# Design review: a minibinder against a Planctomycetaceae acylphosphatase

Target acylphosphatase: MCAGSQQPDSSAEAVCLRAIFQGRVQGVGFRYRTSKLASQYPIAGYVKNLSDGTVELVAQAGSKSILDQFFDDMMLMFATNVTDVSIQKSSPDPSCSQFEIKR

Starting minibinder, 89 residues: SKEEEDRRIYKETREVAAEMAEILEEILRLGGADEKEVKELEAELKEVLRLAYFPSKNPPIPPKELLKKAKELRKKFEKLLKEAEKANQ

Predicted complex (target, then binder):
Amino acid sequence: MCAGSQQPDSSAEAVCLRAIFQGRVQGVGFRYRTSKLASQYPIAGYVKNLSDGTVELVAQAGSKSILDQFFDDMMLMFATNVTDVSIQKSSPDPSCSQFEIKR
Amino acid sequence: SKEEEDRRIYKETREVAAEMAEILEEILRLGGADEKEVKELEAELKEVLRLAYFPSKNPPIPPKELLKKAKELRKKFEKLLKEAEKANQ
């Protein structure tokens, strides 16, 4: 066990997820409605249309429970639009303090 | 293959869940349904959506059983919608 093996700065409870939504998700108010839902949660990040027709969402919060609740609401809200979702963990960005729509 | 069959089952499950989401929207628009039952069915629907959109390699419920559960839940949503419609006549 040598120095440097275990020195993560702990905002150890902060979590960030990156999701890619496929389906009828561009041109249908998806980003706006996502941003509105996000405002009901203490989350930061962004939602952005990608050139391949998908939507990218990055969401971070102080706990996994907050993100789980947000994503549950997302999937319910967009059940008729979304055909598939991929999700992966991402590193939290401590400088990110608000949720925004990216162009 | 088993993987292709599971993907088809999850896709069908998501379609059934989308129908329930539409029914839920109408129940909420009408008002008059039992609020506790609405919340219970909504919670069940969220679980179905989570399992169908984020399936694991070792799912807690087999895909065919999840689809069956979703179809049973849809019947509950349909019954609750009829009750809400009667309350508004």

The site lay where a helix of the target ran beside a strand. The helix offered the acidic Asp72 and Asp73, the hydrophobic Met75 and Leu76, and the smaller Ala79 and Thr80. Val82, in the connecting loop, led into the strand carrying Thr83, Asp84, Val85 and Ile87. The starting binder met this surface with its first two helices and the loop after the second.

All structures and effects on binding described here came from computation, and only experiments could confirm them. Each mutant was made from the best design so far, called the parent, and compared with it.

## 1. L49I

Leu49, in the binder's second helix, rested against the target's Met75 and Leu76. Replacing it with isoleucine was predicted to impair binding, and the parent was kept. Ile49 still reached both residues, so the contacts alone did not explain the loss. Isoleucine branches closer to the backbone, which may have suited the helix or the local packing less well.

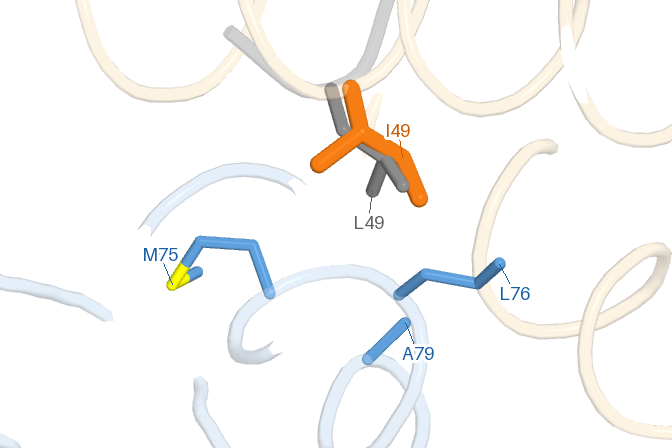
L49I beside the target's Met75, Leu76 and Ala79, with the old side chain in gray, the new one in orange and target residues in blue. Only one of the repeated predictions is pictured each time, with dashes for its possible hydrogen bonds; the discussion ignores those that don't recur across predictions.

## 2. P62S

Serine replaced Pro62, a binder loop residue that had no lasting contact with the target. The mutant ranked about level with the parent and was not adopted. Ser62 did not engage the target either, and the rigidity of proline apparently mattered little here.

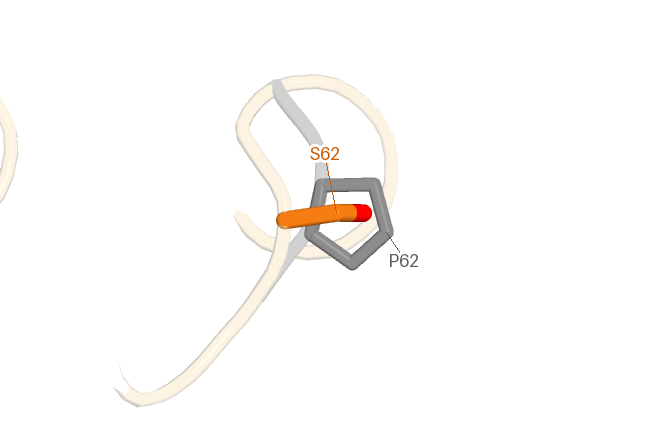
P62S in the binder, with no target residue near enough to be drawn.

## 3. A18H

Ala18, in the binder's first helix, lay against the target's Thr80 and was changed to histidine. This was expected to reduce affinity sharply, so alanine stayed. The mutant could not be placed reliably on the target, probably because an imidazole ring did not fit in a space suited to a methyl group.

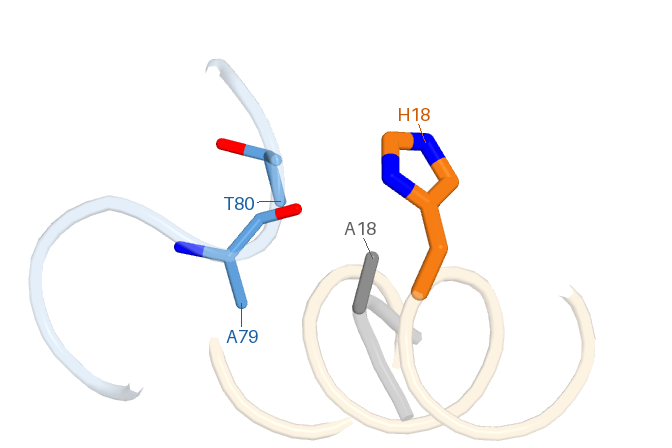
A18H with the target's Ala79 and Thr80.

## 4. K75E

This substitution reversed the charge of the binder's Lys75, a third-helix residue with no consistent target partner. Predicted binding was essentially unchanged, and the parent was retained. Glu75 also stayed out of the interface, which likely explained the indifference to its charge.

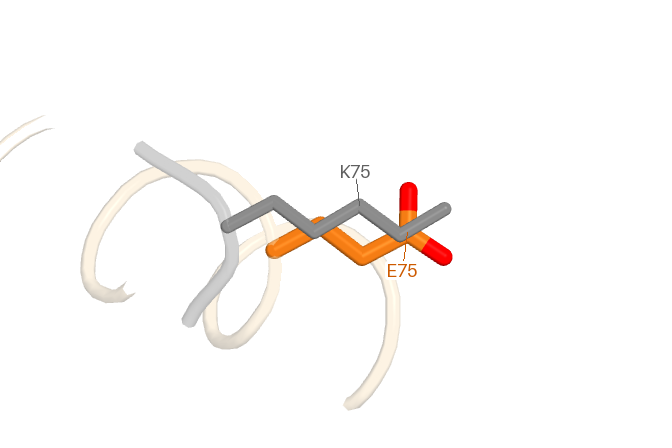
K75E in the binder, with no target residue within drawing range.

## 5. L45Y

Leu45 of the binder's second helix, which touched the target's Leu76, was exchanged for tyrosine. The mutant ranked far lower and was dropped. No dependable bound arrangement emerged, suggesting that the longer, rigid ring and its hydroxyl could not reproduce the close fit between two leucines.

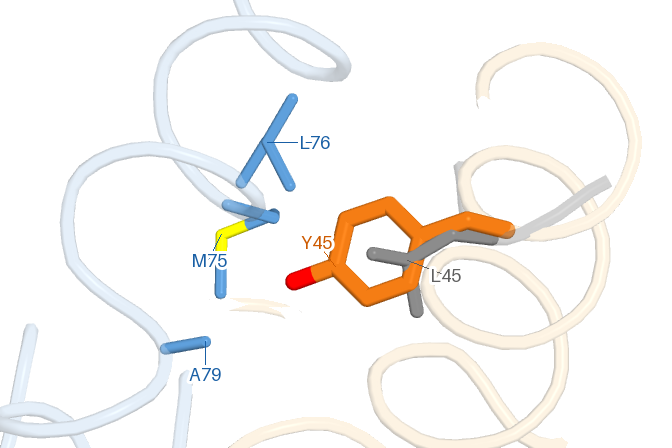
L45Y laid onto the parent's pose, near the target's Met75, Leu76 and Ala79.

## 6. L49A

Alanine was put in place of the binder's Leu49, the neighbor of Met75 and Leu76 on the target helix. The substitution was predicted to impair binding severely, and leucine was kept. The binder's position on the target became uncertain. A methyl group presumably left uncovered much of the hydrophobic patch that leucine had buried.

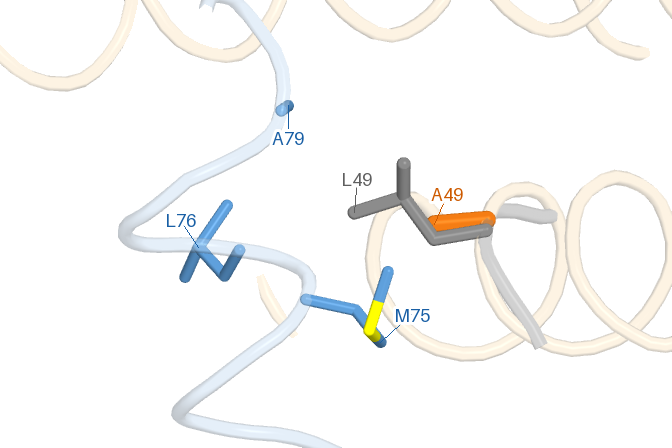
L49A superimposed on the parent's pose, with the target's Met75, Leu76 and Ala79.

## 7. F54W

Phe54, in the loop after the binder's second helix, nestled against the target's Met75, Val85 and Ile87. Tryptophan in its place was expected to reduce affinity and was not carried forward. Trp54 retained only the contact with Ile87. The larger indole seemed unable to settle between the target's helix and strand as the phenyl ring had.

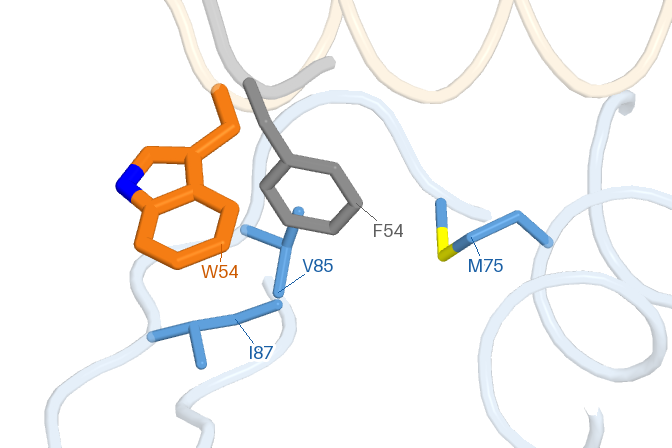
F54W with the target's Met75, Val85 and Ile87.

## 8. Y53M

Tyr53, in the binder's second helix, lay across the target's Met75, Val82, Asp84 and Val85 and formed a hydrogen bond with the Val82 backbone. With methionine there, the design ranked far lower, and the parent stood. No convincing complex was obtained. Methionine's hydrophobicity was evidently not enough, although this mutant could not separate the loss of the ring from that of the hydroxyl.

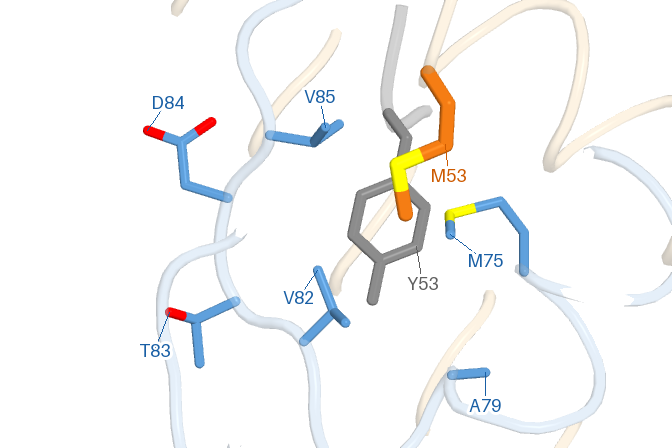
Y53M among the target's Met75, Ala79 and Val82 through Val85.

## 9. L49D

The binder's Leu49, in contact with the target's Met75 and Leu76, was changed to aspartate. A large drop in affinity was expected, and the substitution was discarded. The mutant had no well-defined placement on the target. Burying a carboxylate against nonpolar side chains would strip it of water without compensation, and aspartate is also a poor helix former.

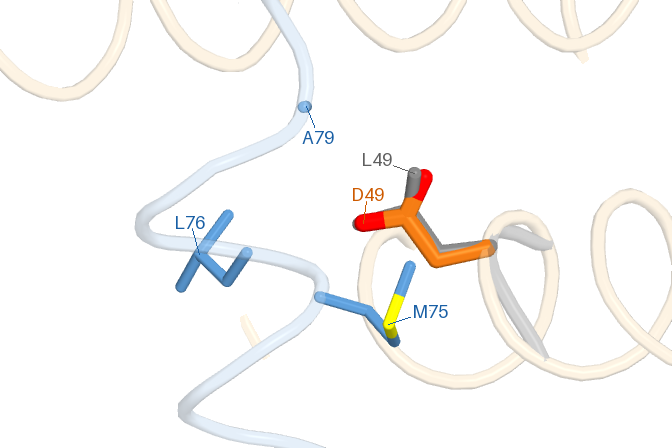
L49D laid onto the parent's pose, facing the target's Met75, Leu76 and Ala79.

## 10. L49M

Methionine was tried at the same binder position, where leucine met the target's Met75 and Leu76. This mutant ranked far below the parent and was set aside. Its binding mode could not be established. Since methionine is nonpolar and similar in volume, the position appeared to depend on leucine's branched shape as well as its hydrophobicity.

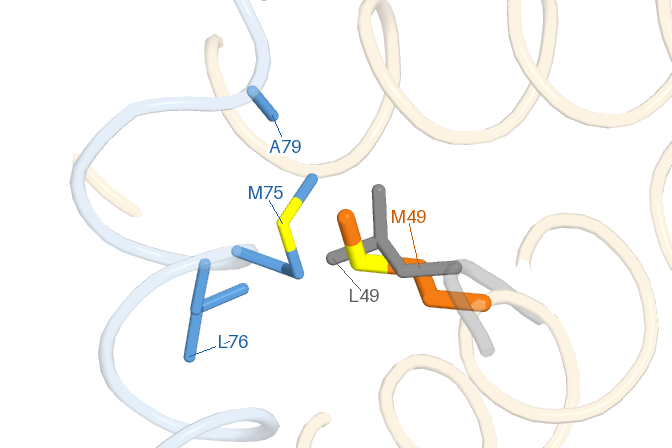
L49M next to the target's Met75, Leu76 and Ala79.

## 11. E42I

Glu42, in the binder's second helix, leaned on the target's Leu76 and was replaced with isoleucine. The substitution was predicted to improve binding, and this mutant became the parent. Ile42 only grazed Leu76, so added packing did not account for the gain. Removing a negative charge from the edge of a hydrophobic patch, on a target helix that also carried Asp72 and Asp73, may have helped.

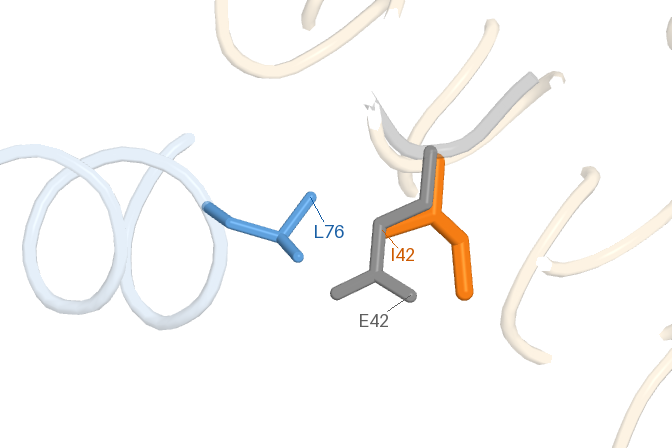
E42I with the target's Leu76.

## 12. Y53F

Phenylalanine replaced the binder's Tyr53, which touched the target's Met75, Val82, Asp84 and Val85 and was hydrogen-bonded to the Val82 backbone. The change was expected to enhance affinity and was carried forward alongside E42I. Phe53 kept the same packing partners without the hydrogen bond. That bond had perhaps not repaid the cost of taking the hydroxyl out of water.

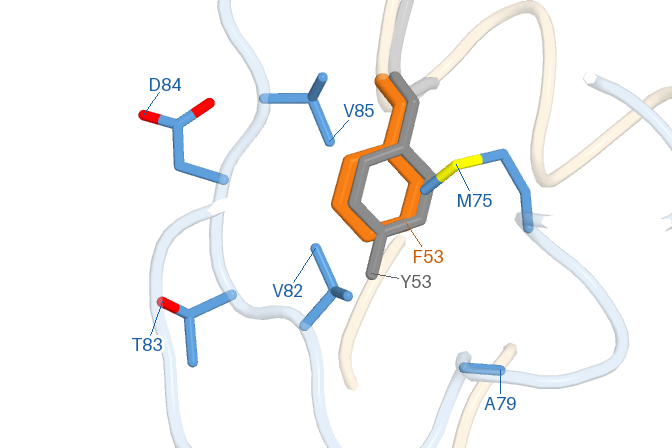
Y53F with the target's Met75, Ala79 and Val82 through Val85.

## 13. F53V

The binder's new Phe53, spanning the target's Met75, Val82, Asp84 and Val85, was changed to valine. The mutant ranked far lower, so phenylalanine remained. The modelled complex was too uncertain to assign contacts. Valine is short and branches next to the backbone, which probably limited its reach and sat poorly in the binder's helix.

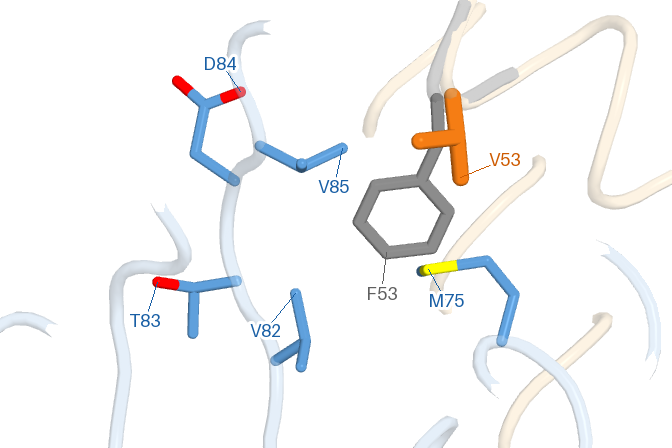
F53V opposite the target's Met75 and Val82 through Val85.

## 14. R50K

Arg50, in the binder's second helix, formed a salt bridge with the target's Asp72. Substituting lysine was predicted to impair binding, and arginine was retained. Lys50 preserved the bridge, but elsewhere the binder's Phe53 gained contact with the target's Thr83, while the binder's Ala18 parted from Thr80. The shorter side chain may have shifted the binder as it reached for Asp72, or paired less well than arginine's broad guanidinium group.

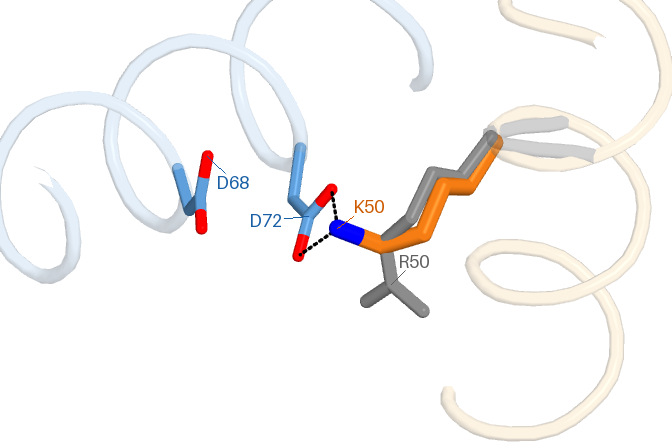
R50K with the target's Asp68 and Asp72.

## 15. F53N

Asparagine took the place of the binder's Phe53, whose ring covered the target's Met75, Val82, Asp84 and Val85. The design ranked lower and was not kept. Asn53 held on to Met75 and Val85 but lost Val82 and Asp84, consistent with a smaller side chain covering less surface. The contacts did not explain why this polar residue was tolerated better than valine or methionine had been.

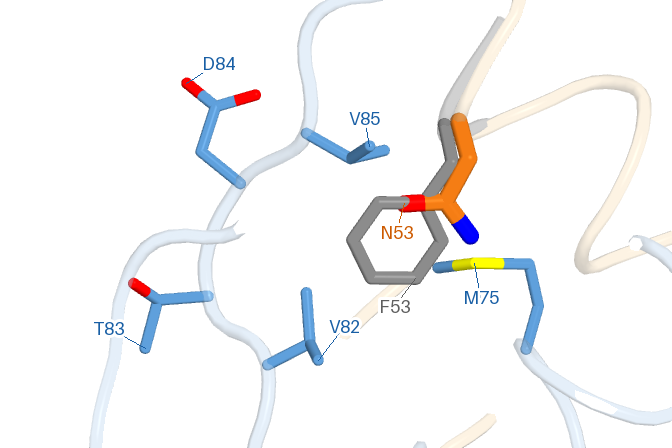
F53N beside the target's Met75 and Val82 through Val85.

## 16. L49K

Lysine was introduced at the binder's Leu49, which sat on the target's Met75 and Leu76. It was expected to reduce affinity greatly, and the parent was left unchanged. No trustworthy bound position was found. Although the target's Asp72 was nearby, it apparently could not offset replacing a closely fitting leucine with a flexible, charged chain.

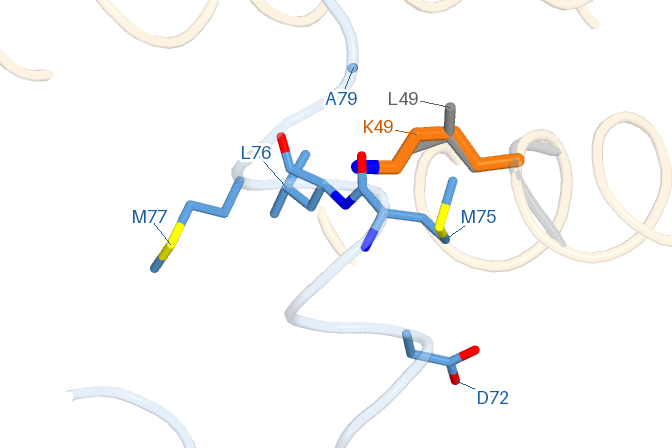
L49K laid onto the parent's pose, with the target's Asp72, Met75, Leu76, Met77 and Ala79.

## 17. R50Y

The binder's Arg50, the salt-bridge partner of the target's Asp72, was replaced with tyrosine. Predicted binding was strongly impaired, so arginine stayed. Tyr50 merely brushed the target's Lys64, Asp68 and Asp72, and the binder's Ala18 again lost contact with the target's Thr80. Losing the charge pair altogether likely explained why tyrosine cost more than lysine.

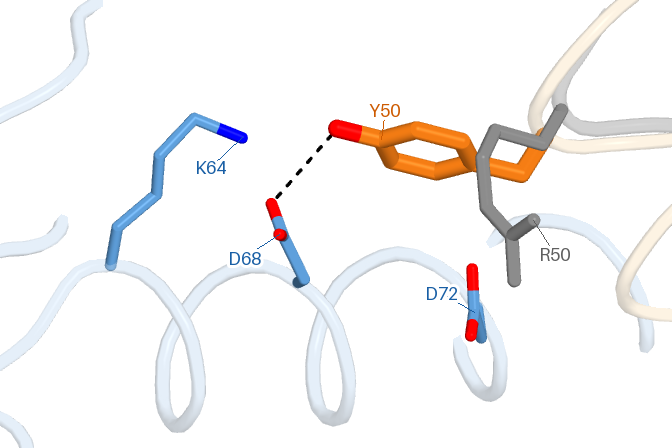
R50Y with the target's Lys64, Asp68 and Asp72.

## 18. R14K

Arg14, in the binder's first helix, donated a hydrogen bond to the backbone of the target's Thr83. With lysine there, the mutant ranked higher and became the parent. Lys14 kept that bond and added a salt bridge to the target's Asp84, while the binder's Phe53 gained contact with Thr83. The compact ammonium group may have been better placed to serve both the backbone and the neighboring carboxylate.

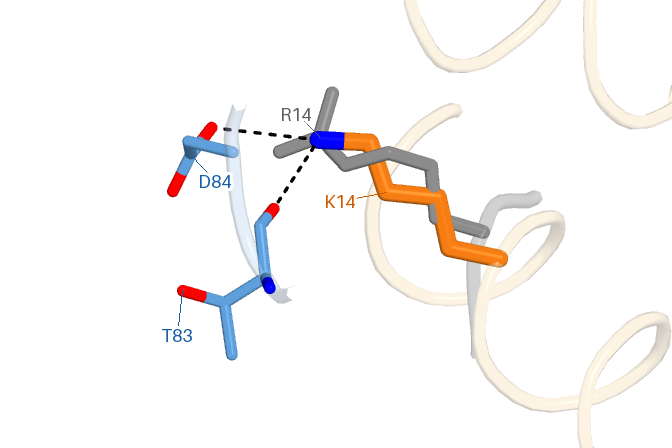
R14K with the target's Thr83 and Asp84.

## 19. E22K

Glu22, in the binder's first helix, rested on the target's Thr80 and was changed to lysine. Expected affinity hardly moved, and the parent was kept. Lys22 touched Thr80 as glutamate had, suggesting that this contact relied on the side chain's methylene groups more than on its charge.

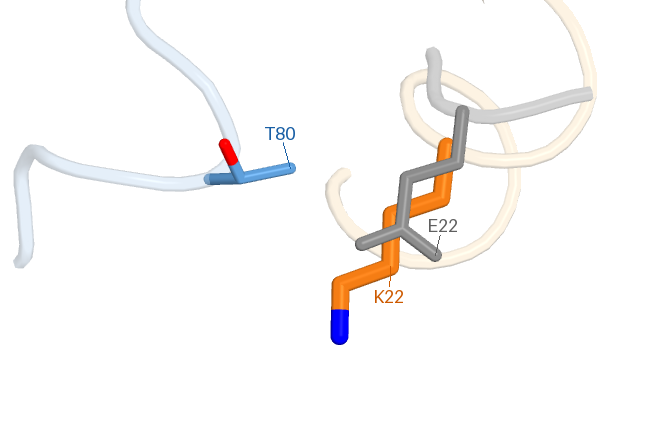
E22K with the target's Thr80.

## The resulting design

Best design overall: SKEEEDRRIYKETKEVAAEMAEILEEILRLGGADEKEVKELIAELKEVLRLAFFPSKNPPIPPKELLKKAKELRKKFEKLLKEAEKANQ

This design carried E42I, Y53F and R14K, each of which had been predicted to improve binding when added to its parent. It ranked far higher than the starting design, and its interface was modelled with confidence.

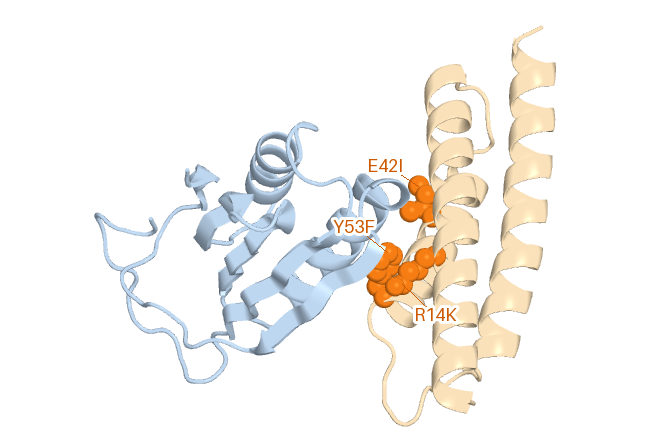
The whole final complex, with the target in pale blue, the binder in pale orange and the side chains that differ from the start as orange spheres.

## What this target wants from a binder

The predictions favored a closely fitted hydrophobic center over the target's Met75 and Leu76 and the adjoining strand. Binder position 49 called for leucine: isoleucine ranked lower, and alanine, methionine, aspartate and lysine far lower. Phenylalanine was the preferred residue tried at position 53, where it spanned helix and strand without a hydroxyl, and at position 54, where it reached the target's Met75, Val85 and Ile87. Extra bulk was disfavored at the binder's Ala18, Leu45 and Phe54.

Around that center, the predictions favored positive side chains facing the target's aspartates. The binder's Arg50 paired with Asp72, and its Lys14 with Asp84 and the Thr83 backbone. Arginine and lysine were not interchangeable, since each position preferred a different one. The binder's Lys46 bridged to the target's Asp73 and touched Asp72 and Leu76, but was never varied. At the rim, isoleucine was preferred to glutamate at binder position 42, whereas the substitutions tried at 22, 62 and 75 made little difference.

Overall, the predictions favored keeping the binder's Ala18, Leu45, Leu49, Phe53 and Phe54 flanked by Lys14 and Arg50, while avoiding charge in the hydrophobic center, larger rings at close contacts and loss of the salt bridge to the target's Asp72.